# Minibinder swaps against a ribosomal-protein-alanine acetyltransferase

The target is ribosomal-protein-alanine acetyltransferase from a Rhodospirillaceae bacterium.

Target sequence: MSIDGAPDTEQLVACSAAHAALLAQMHAACFAVPWSAPGFEGLLSSGGASALILTADGDAEEPCGFILWRTAADETEIVTLGVVPEYRGRGLGAALTNAVLERARAARATAMYLEVAENNGHARRLYEELGFKQAGRRRDYYKSNGGSADAIIYRRSIE

Starting binder: MERMTREEVMEELKEKIEKYPSPEHFYYLRQELRRLSRRHGLDFDELEKEFDKMVEEAIKKEAEQ

Modelled complex:
């Protein structure tokens, strides 16, 4: 049995709209306010977003994380990222982020952006360790599930 | 790269908000507004207030149908 492997191209699955239900299921396992399968389908079909699913043994039946991003002109934005709870603590969030960094570099992007809730210390530490720097703040105009925390805008140069 | 005016940015986003009125799409479009504001020298904080009103209206219309 395979216990743990470093993510690589063979363990990453490039998504199409056909993966929308799986992405929604994984998102629901990771977030208090889950996104819908039709929502993911729309983002992947006409919304200009791309997604990767990370699998434990290169088997789509054992998904352990996902990331959705977009590149417009010279900028890439991470739209959402999640690691299924039982697979947390293994560096998979960093692996997914690095996989997108490599793809952004290949697409000639020069910067990557993301938003993190101010009170999400784990995610903030992850991105800071990956070289992201705070580049702004967005006030939480709508009350979100779990409070009204601001979002921190992070930016990382590519190359 | 062609510069977009404030009005052009907001009209494009309004069309997309009304076509795809879902929370995930609203989140995606708000990120787009921030990017466009940065690229075209627009005031994101002021435009975000207008954006939020458009989202609120779209949610109302969806609920009434």
């Amino acid at each position: 049995m395979s216990i743990d492997g470093a993510p690589d191209t063979e363990q990453l699955v490039a998504c199409s709209a056909a993966h929308a239900a799986l992405l929604a299921q994984m998102h629901a396992a990771c977030f208090a306010v889950p996104w819908s399968a039709p929502g993911f389908e729309g983002l992947l079909s006409s919304g200009g977003a791309s997604a990767l699913i990370l699998t434990a043994d290169g088997d789509a039946e054992e998904p352990c994380g996902f990331i959705l991003w977009r590149t417009a002109a010279d900028e890439t934005e991470i739209v959402t990222l999640g690691v299924v709870p039982e697979y947390r603590g293994r560096g998979l969030g960093a692996a997914l982020t690095n996989a997108v960094l490599e793809r952004a570099r290949a697409a000639r992007a020069t910067a990557m952006y993301l938003e993190v809730a101010e009170n999400n210390g784990h995610a903030r530490r992850l991105y800071e360790e990956l070289g992201f720097k705070q580049a702004g703040r967005r006030r939480d105009y709508y009350k979100s599930n779990g409070g009204s925390a601001d979002a921190i805008i992070y930016r990382r140069s590519i190359e | 790269m062609e510069r977009m005016t404030r009005e052009e940015v907001m009209e494009e986003l309004k069309e997309k908000i009304e076509k795809y009125p879902s929370p995930e799409h609203f989140y995606y479009l708000r990120q787009e507004l921030r990017r466009l504001s940065r690229r075209h020298g627009l005031d994101f904080d002021e435009l975000e207030k207008e954006f939020d009103k458009m989202v609120e209206e779209a949610i109302k219309k969806e609920a009434e149908q």

All structures and binding effects here come from computation, not experiment.

Mutant 1. E24Q and R34L alter helix 2 of the starting binder, the first reference. E24 rests against target W35 and G39 and hydrogen-bonds to S36 and G39, while R34 forms salt bridges with target E77 and E115. Set against the reference, this mutant is a weaker predicted binder and is dropped. It cannot be placed reliably on the target. Losing the salt bridges or disturbing the hydrogen bonds could be responsible, but neither swap is isolated.

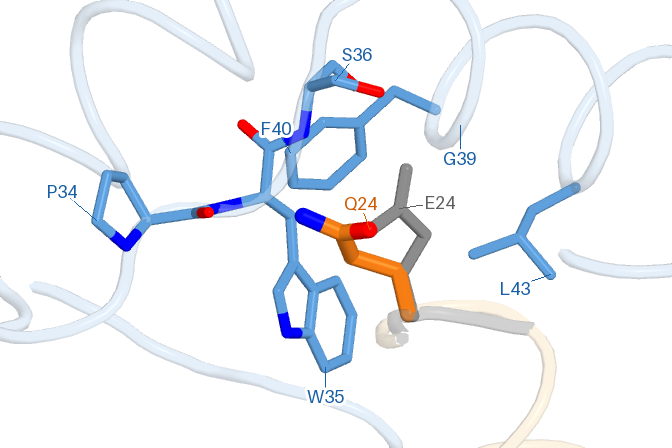
E24Q overlaid on the reference pose, with the old side chain gray, the new one orange and target residues, including W35, S36 and G39, blue. Each close-up shows one of several predicted models, with close polar atoms joined by dashes; the text goes by what most predictions agree on, which may be fewer bonds.

Mutant 2. Q31Y replaces a helix 2 glutamine that touches target E77 and hydrogen-bonds to the I78 backbone. When Q31Y goes into the binder, predicted affinity falls, so the reference stays. No dependable bound structure emerges. A bulky ring probably cannot reproduce the slim amide's approach to the target strand.

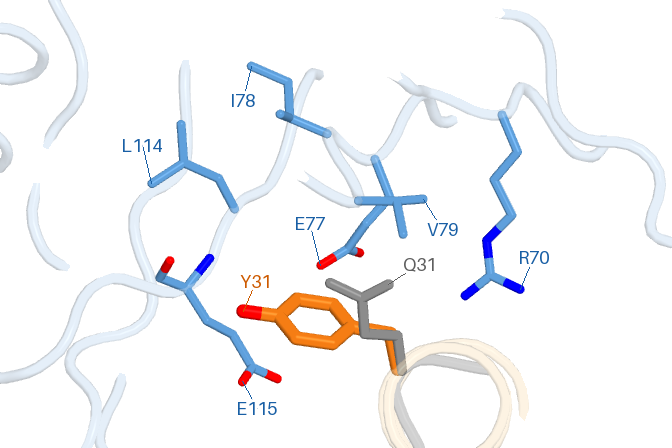
Q31Y overlaid on the reference pose near target E77, I78 and V79.

Mutant 3. Y27N removes a helix 2 ring that lies against target W35. With Y27N, the binder is predicted to grip the target worse, and the swap is discarded. Its placement is uncertain, but asparagine is likely too small and polar to cover the tryptophan.

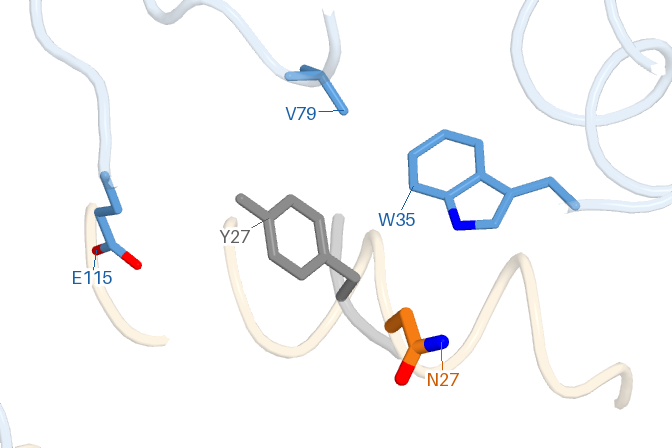
Y27N beside target W35, V79 and E115.

Mutant 4. R39E reverses a helix 2 charge that pairs with target D74. Were the binder to take on R39E, the expected result would be a loss of binding, so R39 stays. The model finds no convincing docking, plausibly because an attraction becomes a repulsion between acids.

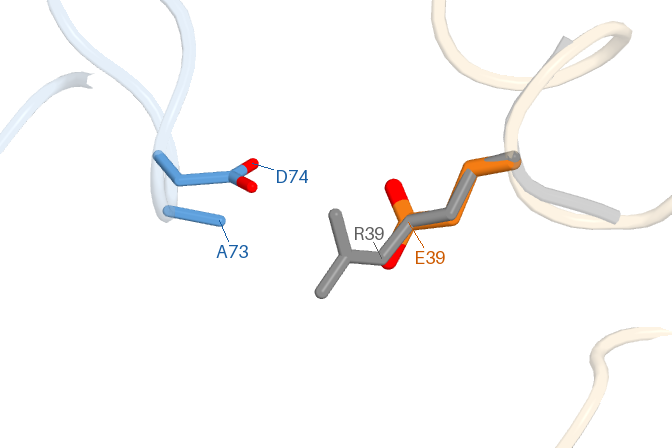
R39E overlaid on the reference pose beside target A73 and D74.

Mutant 5. R38H comes with E56S. In helix 2, R38 pairs with target E75 and both touches and hydrogen-bonds to Y113; binder E56, in helix 3, has no lasting target contact. This mutant is a weaker predicted binder than the reference and is dropped. Its bound position is unresolved. Shorter, mostly neutral histidine may forfeit the salt bridge, although E56S could contribute.

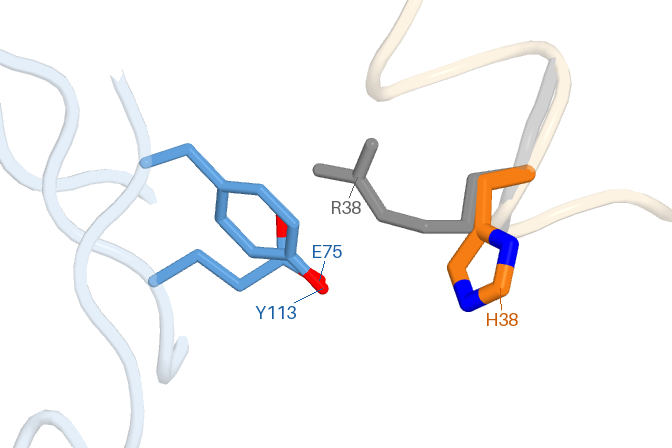
R38H overlaid on the reference pose beside target E75 and Y113.

Mutant 6. L29A trims a helix 2 residue that makes no consistent contact with the target. When L29A goes in, predicted affinity rises, and this becomes the reference. A29 also lacks a target partner. Nearby, binder Y28 gains a backbone hydrogen bond with target R70, while binder R30 leaves target R138 and binder R38 loses its hydrogen bond to Y113. The benefit seems indirect, perhaps from the helix settling differently.

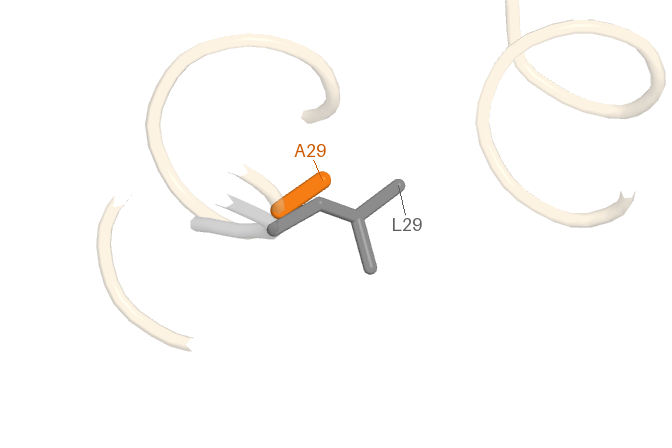
L29A, with no target residue close enough to draw.

Mutant 7. D45R reverses a helix 3 charge with no regular target partner. With D45R, the modelled binder grips worse, and D45 stays. No trustworthy complex results, and the earlier contacts do not explain the loss.

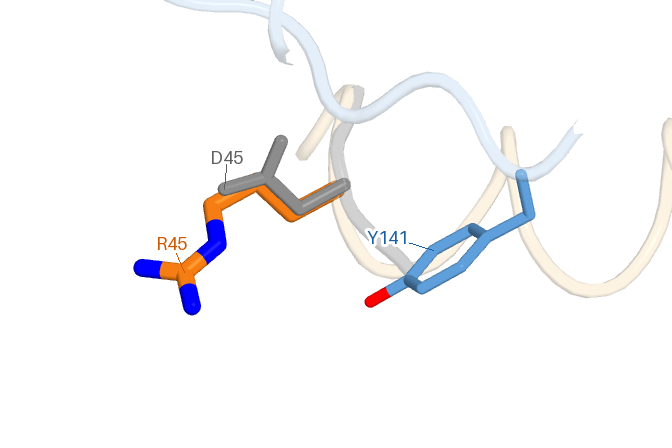
D45R near target Y141.

Mutant 8. F44Y adds a hydroxyl to a helix 3 ring that leans on target R138. Were the binder to adopt F44Y, predicted binding would be essentially unchanged, so the reference stands. Y44 only grazes R138, while binder R30 regains contact with it, possibly compensating.

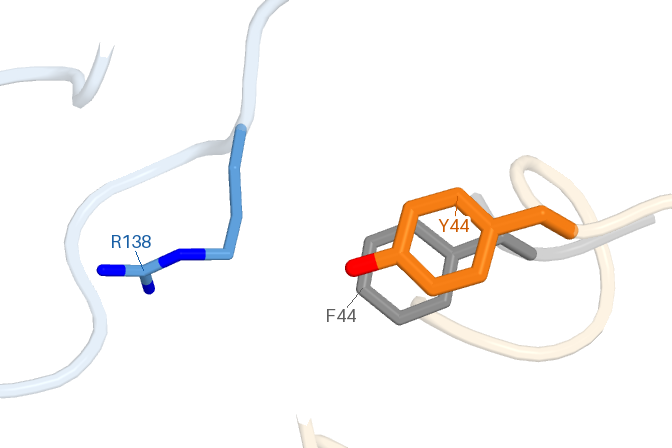
F44Y beside target R138.

Mutant 9. E48Q and I59E both sit in helix 3. E48 lies against target R138 in a salt bridge, and I59 has no persistent target contact. Set against the reference, this mutant is a stronger predicted binder, and both swaps carry forward. Q48 hydrogen-bonds to the target R139 backbone, and E59 finds no partner. Binder R30 meets R138 again and R38 recovers its bond to Y113, although binder Y28 loses its backbone bond with target R70 and binder R35 approaches that like charge. A neutral amide may suit this target loop, but the swaps' contributions cannot be separated.

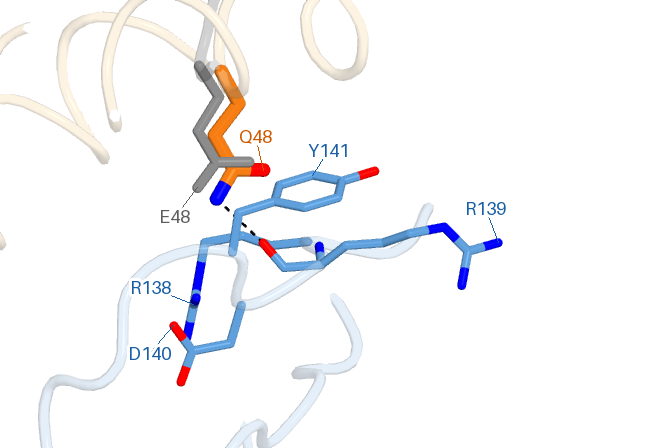
E48Q beside target R138, R139, D140 and Y141.

Mutant 10. E24H and Y28D alter helix 2. E24 engages target W35, S36 and G39, while Y28 covers target L43, G47, A49, R70 and V79. When both swaps go in, predicted affinity falls sharply, and neither is kept. The binder has no reliable placement. Putting a charge against the nonpolar L43 and V79 is probably costly, and histidine may break the hydrogen bonds to S36.

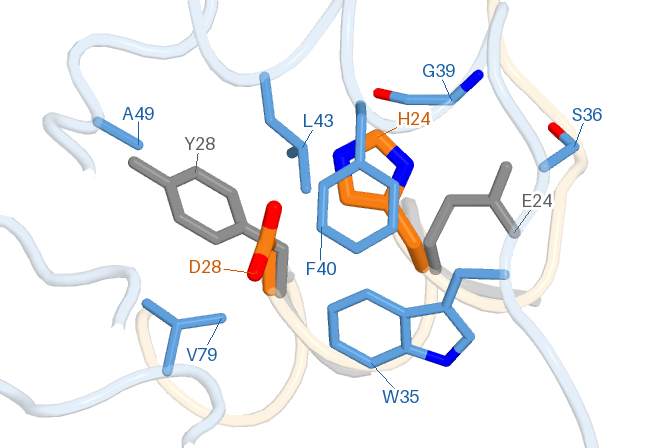
Y28D and E24H overlaid on the reference pose near target W35, S36, L43 and V79.

Mutant 11. R34G removes a helix 2 side chain that pairs with target E77 and E115 and touches I153. With R34G, the binder is predicted to grip far better and becomes the reference. G34 makes a backbone hydrogen bond with target R138. Binder Y28 regains its backbone bond with R70, Q31 trades a hydrogen bond to E77 for one to R70, and R30 shifts from R138 to Y141. Shedding bulk and positive charge near R138 may let the helix seat better, outweighing the lost salt bridges. The leucine in mutant 1 retains bulk, though E24Q clouds that comparison.

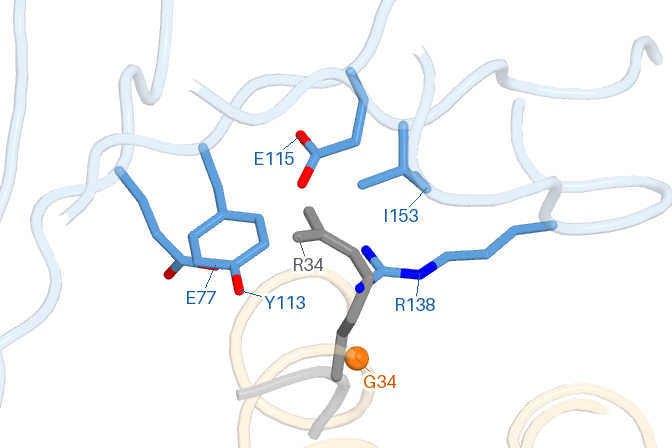
R34G among target E77, Y113, E115, R138 and I153.

Mutant 12. R30L and R38Y replace helix 2 arginines. R30 touches target Y141 and the like-charged K143; R38 pairs with target E75 and rests on Y113, near R138. Were the binder to take on both, the predicted result would be a large loss of binding, so both are dropped. L30 still touches Y141, but Y38 disengages. Binder D45 loses its hold on target R139, although Q48 gains a bond to the D140 backbone. Losing the E75 salt bridge is a plausible cause, without ruling out R30L.

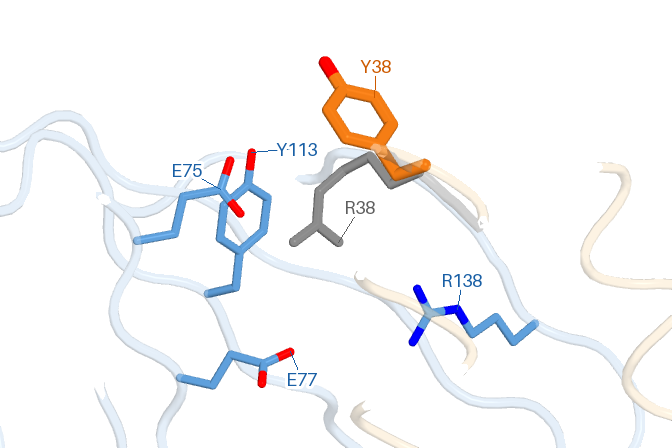
R38Y near target E75, E77, Y113 and R138.

Mutant 13. Y20N shortens a binder loop residue that hydrogen-bonds to target S46. Set against the reference, this mutant is a roughly equivalent predicted binder and is not adopted. N20 loses the contact, suggesting that this bond contributes little.

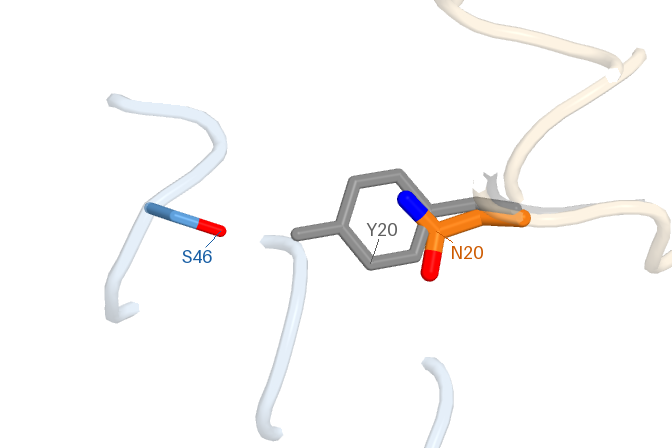
Y20N near target S46.

Mutant 14. Q48L replaces the helix 3 amide that bonds to the target R139 backbone. When Q48L goes in, computed affinity falls, and Q48 stays. L48 merely brushes R139 and D140, and binder D45 loses its packing and hydrogen bond with R139. A nonpolar side chain likely fails to support this polar network.

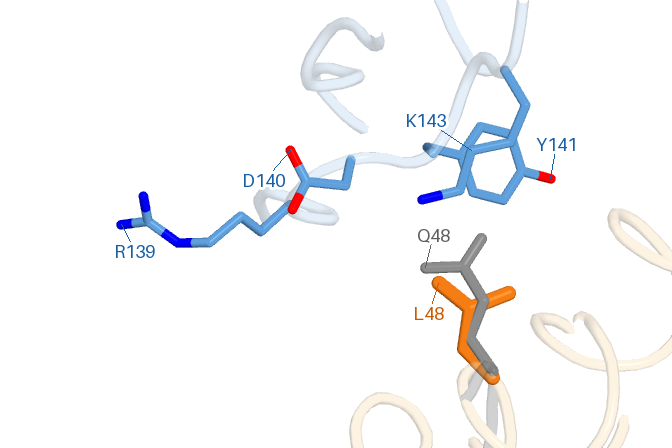
Q48L beside target R139, D140, Y141 and K143.

Mutant 15. E64A removes a charge at the end of helix 3 that has no stable target contact. With E64A, the binder is predicted to grip about the same, and the reference stands. A64 is equally unengaged, which probably explains the result.

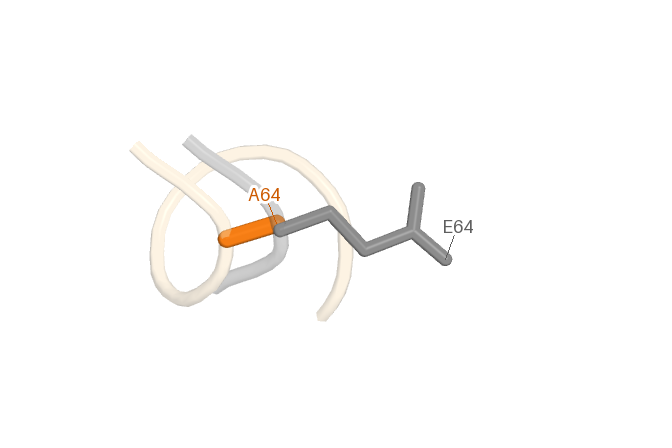
E64A, with no target residue within drawing range.

Mutant 16. Y28V and E32D shorten helix 2 side chains. Y28 spans target L43, G47, A49, R70 and V79 and bonds to the G47 backbone, while E32 pairs with R70. Were the binder to take on both, the expected result would be improved binding, so this becomes the reference. V28 gives up G47 and A49 but keeps L43, R70 and V79. D32 retains the salt bridge, though close to the like-charged target E77. Binder R39 gains a salt bridge to target E75, while binder K16 nears R70, E24 loses its bond to G39, H25 leaves G39, and Q31 loses its bond to R70. Valine apparently preserves the nonpolar contact that aspartate could not supply in mutant 10, but neither swap earns sole credit.

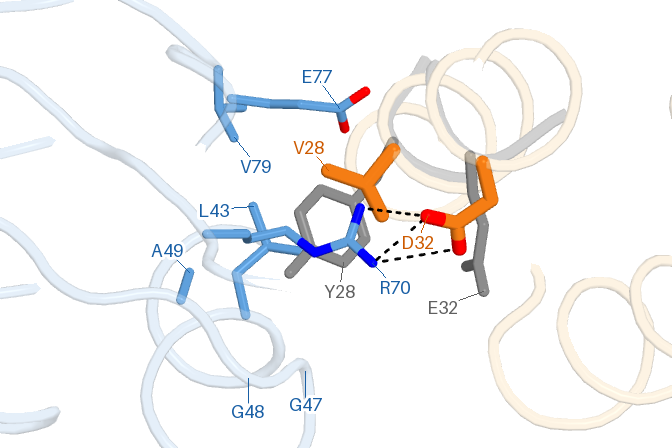
Y28V and E32D near target L43, R70, E77 and V79.

Mutant 17. G41H changes a binder loop residue without a regular target contact, and Q48N shortens the amide that bonds to target R139. This mutant is predicted to bind about as well as the reference and is not carried forward. H41 finds no partner, and N48 only skims R139. Taken with Q48L, this suggests that polarity at position 48 matters more than that particular bond, unless G41H masks a loss.

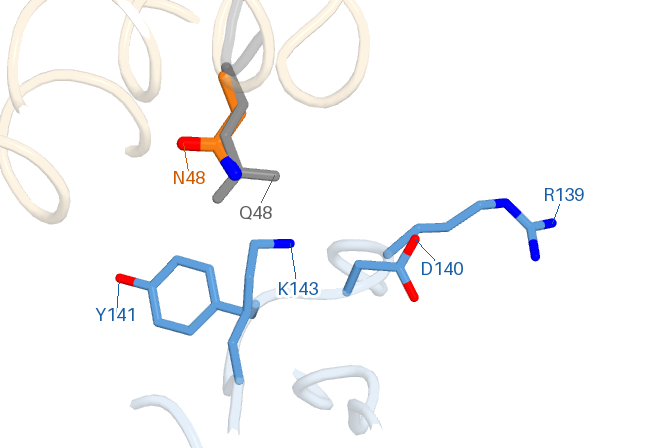
Q48N beside target R139, D140, Y141 and K143.

Mutant 18. E64A recurs on the current reference, where E64 still has no target partner. When it goes in, predicted affinity holds, and the reference stays. A64 again makes no lasting contact, consistent with a position outside the interface.

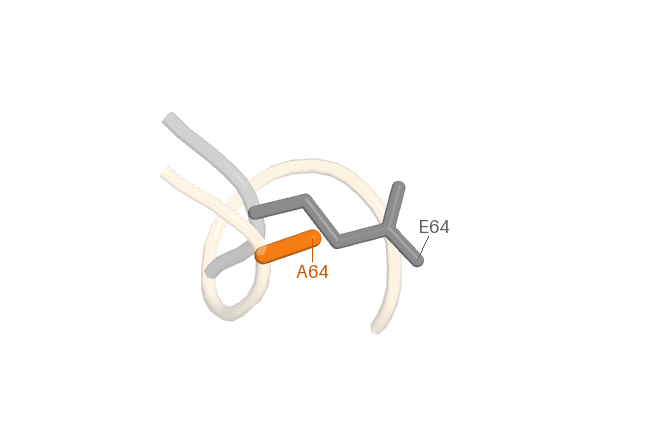
E64A, with no target residue near enough to show.

The best design overall is mutant 16, carrying Y28V, L29A, E32D, R34G, E48Q and I59E. It is predicted to bind far better than the starting binder, with a confidently modelled interface.

Final binder: MERMTREEVMEELKEKIEKYPSPEHFYVARQDLGRLSRRHGLDFDELQKEFDKMVEEAEKKEAEQ

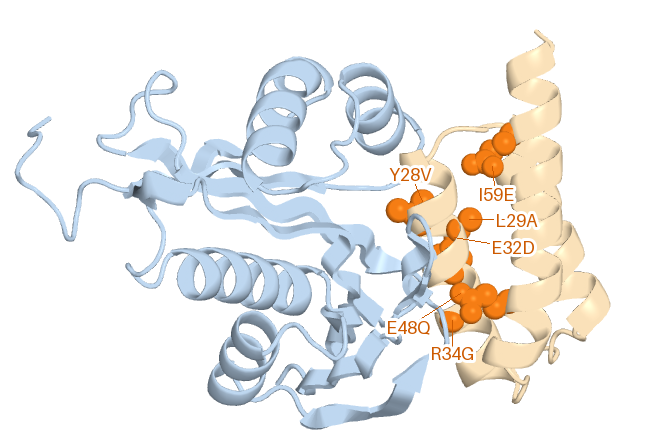
The final complex, with the target pale blue, the binder pale orange and side chains that differ from the start as orange spheres.

The predictions favor a binder whose helix 2 carries most of the interface. At one end, they favor E24 bonding to target S36, an aromatic ring at 27 against W35, and a nonpolar side chain at 28, where valine suffices, against L43 and V79. In the middle, they favor a slim amide at 31 for the target I78 backbone, an acid at 32 for R70, and small residues at 29 and 34, with glycine at 34 giving the largest predicted gain. At the other end, arginines at 38 and 39 suit target E75 and D74. On helix 3, F44 covers target R138 and Y141, while D45 and a polar amide at 48 suit the R139 loop. Binder positions 20 and 64 appear tolerant.

The predictions disfavor a bulky ring at 31, a small polar residue at 27, charge reversal at 39 or 45, and leucine at 48. On the less certain evidence of paired swaps, they also disfavor an acid at 28 and replacing E24 or R38.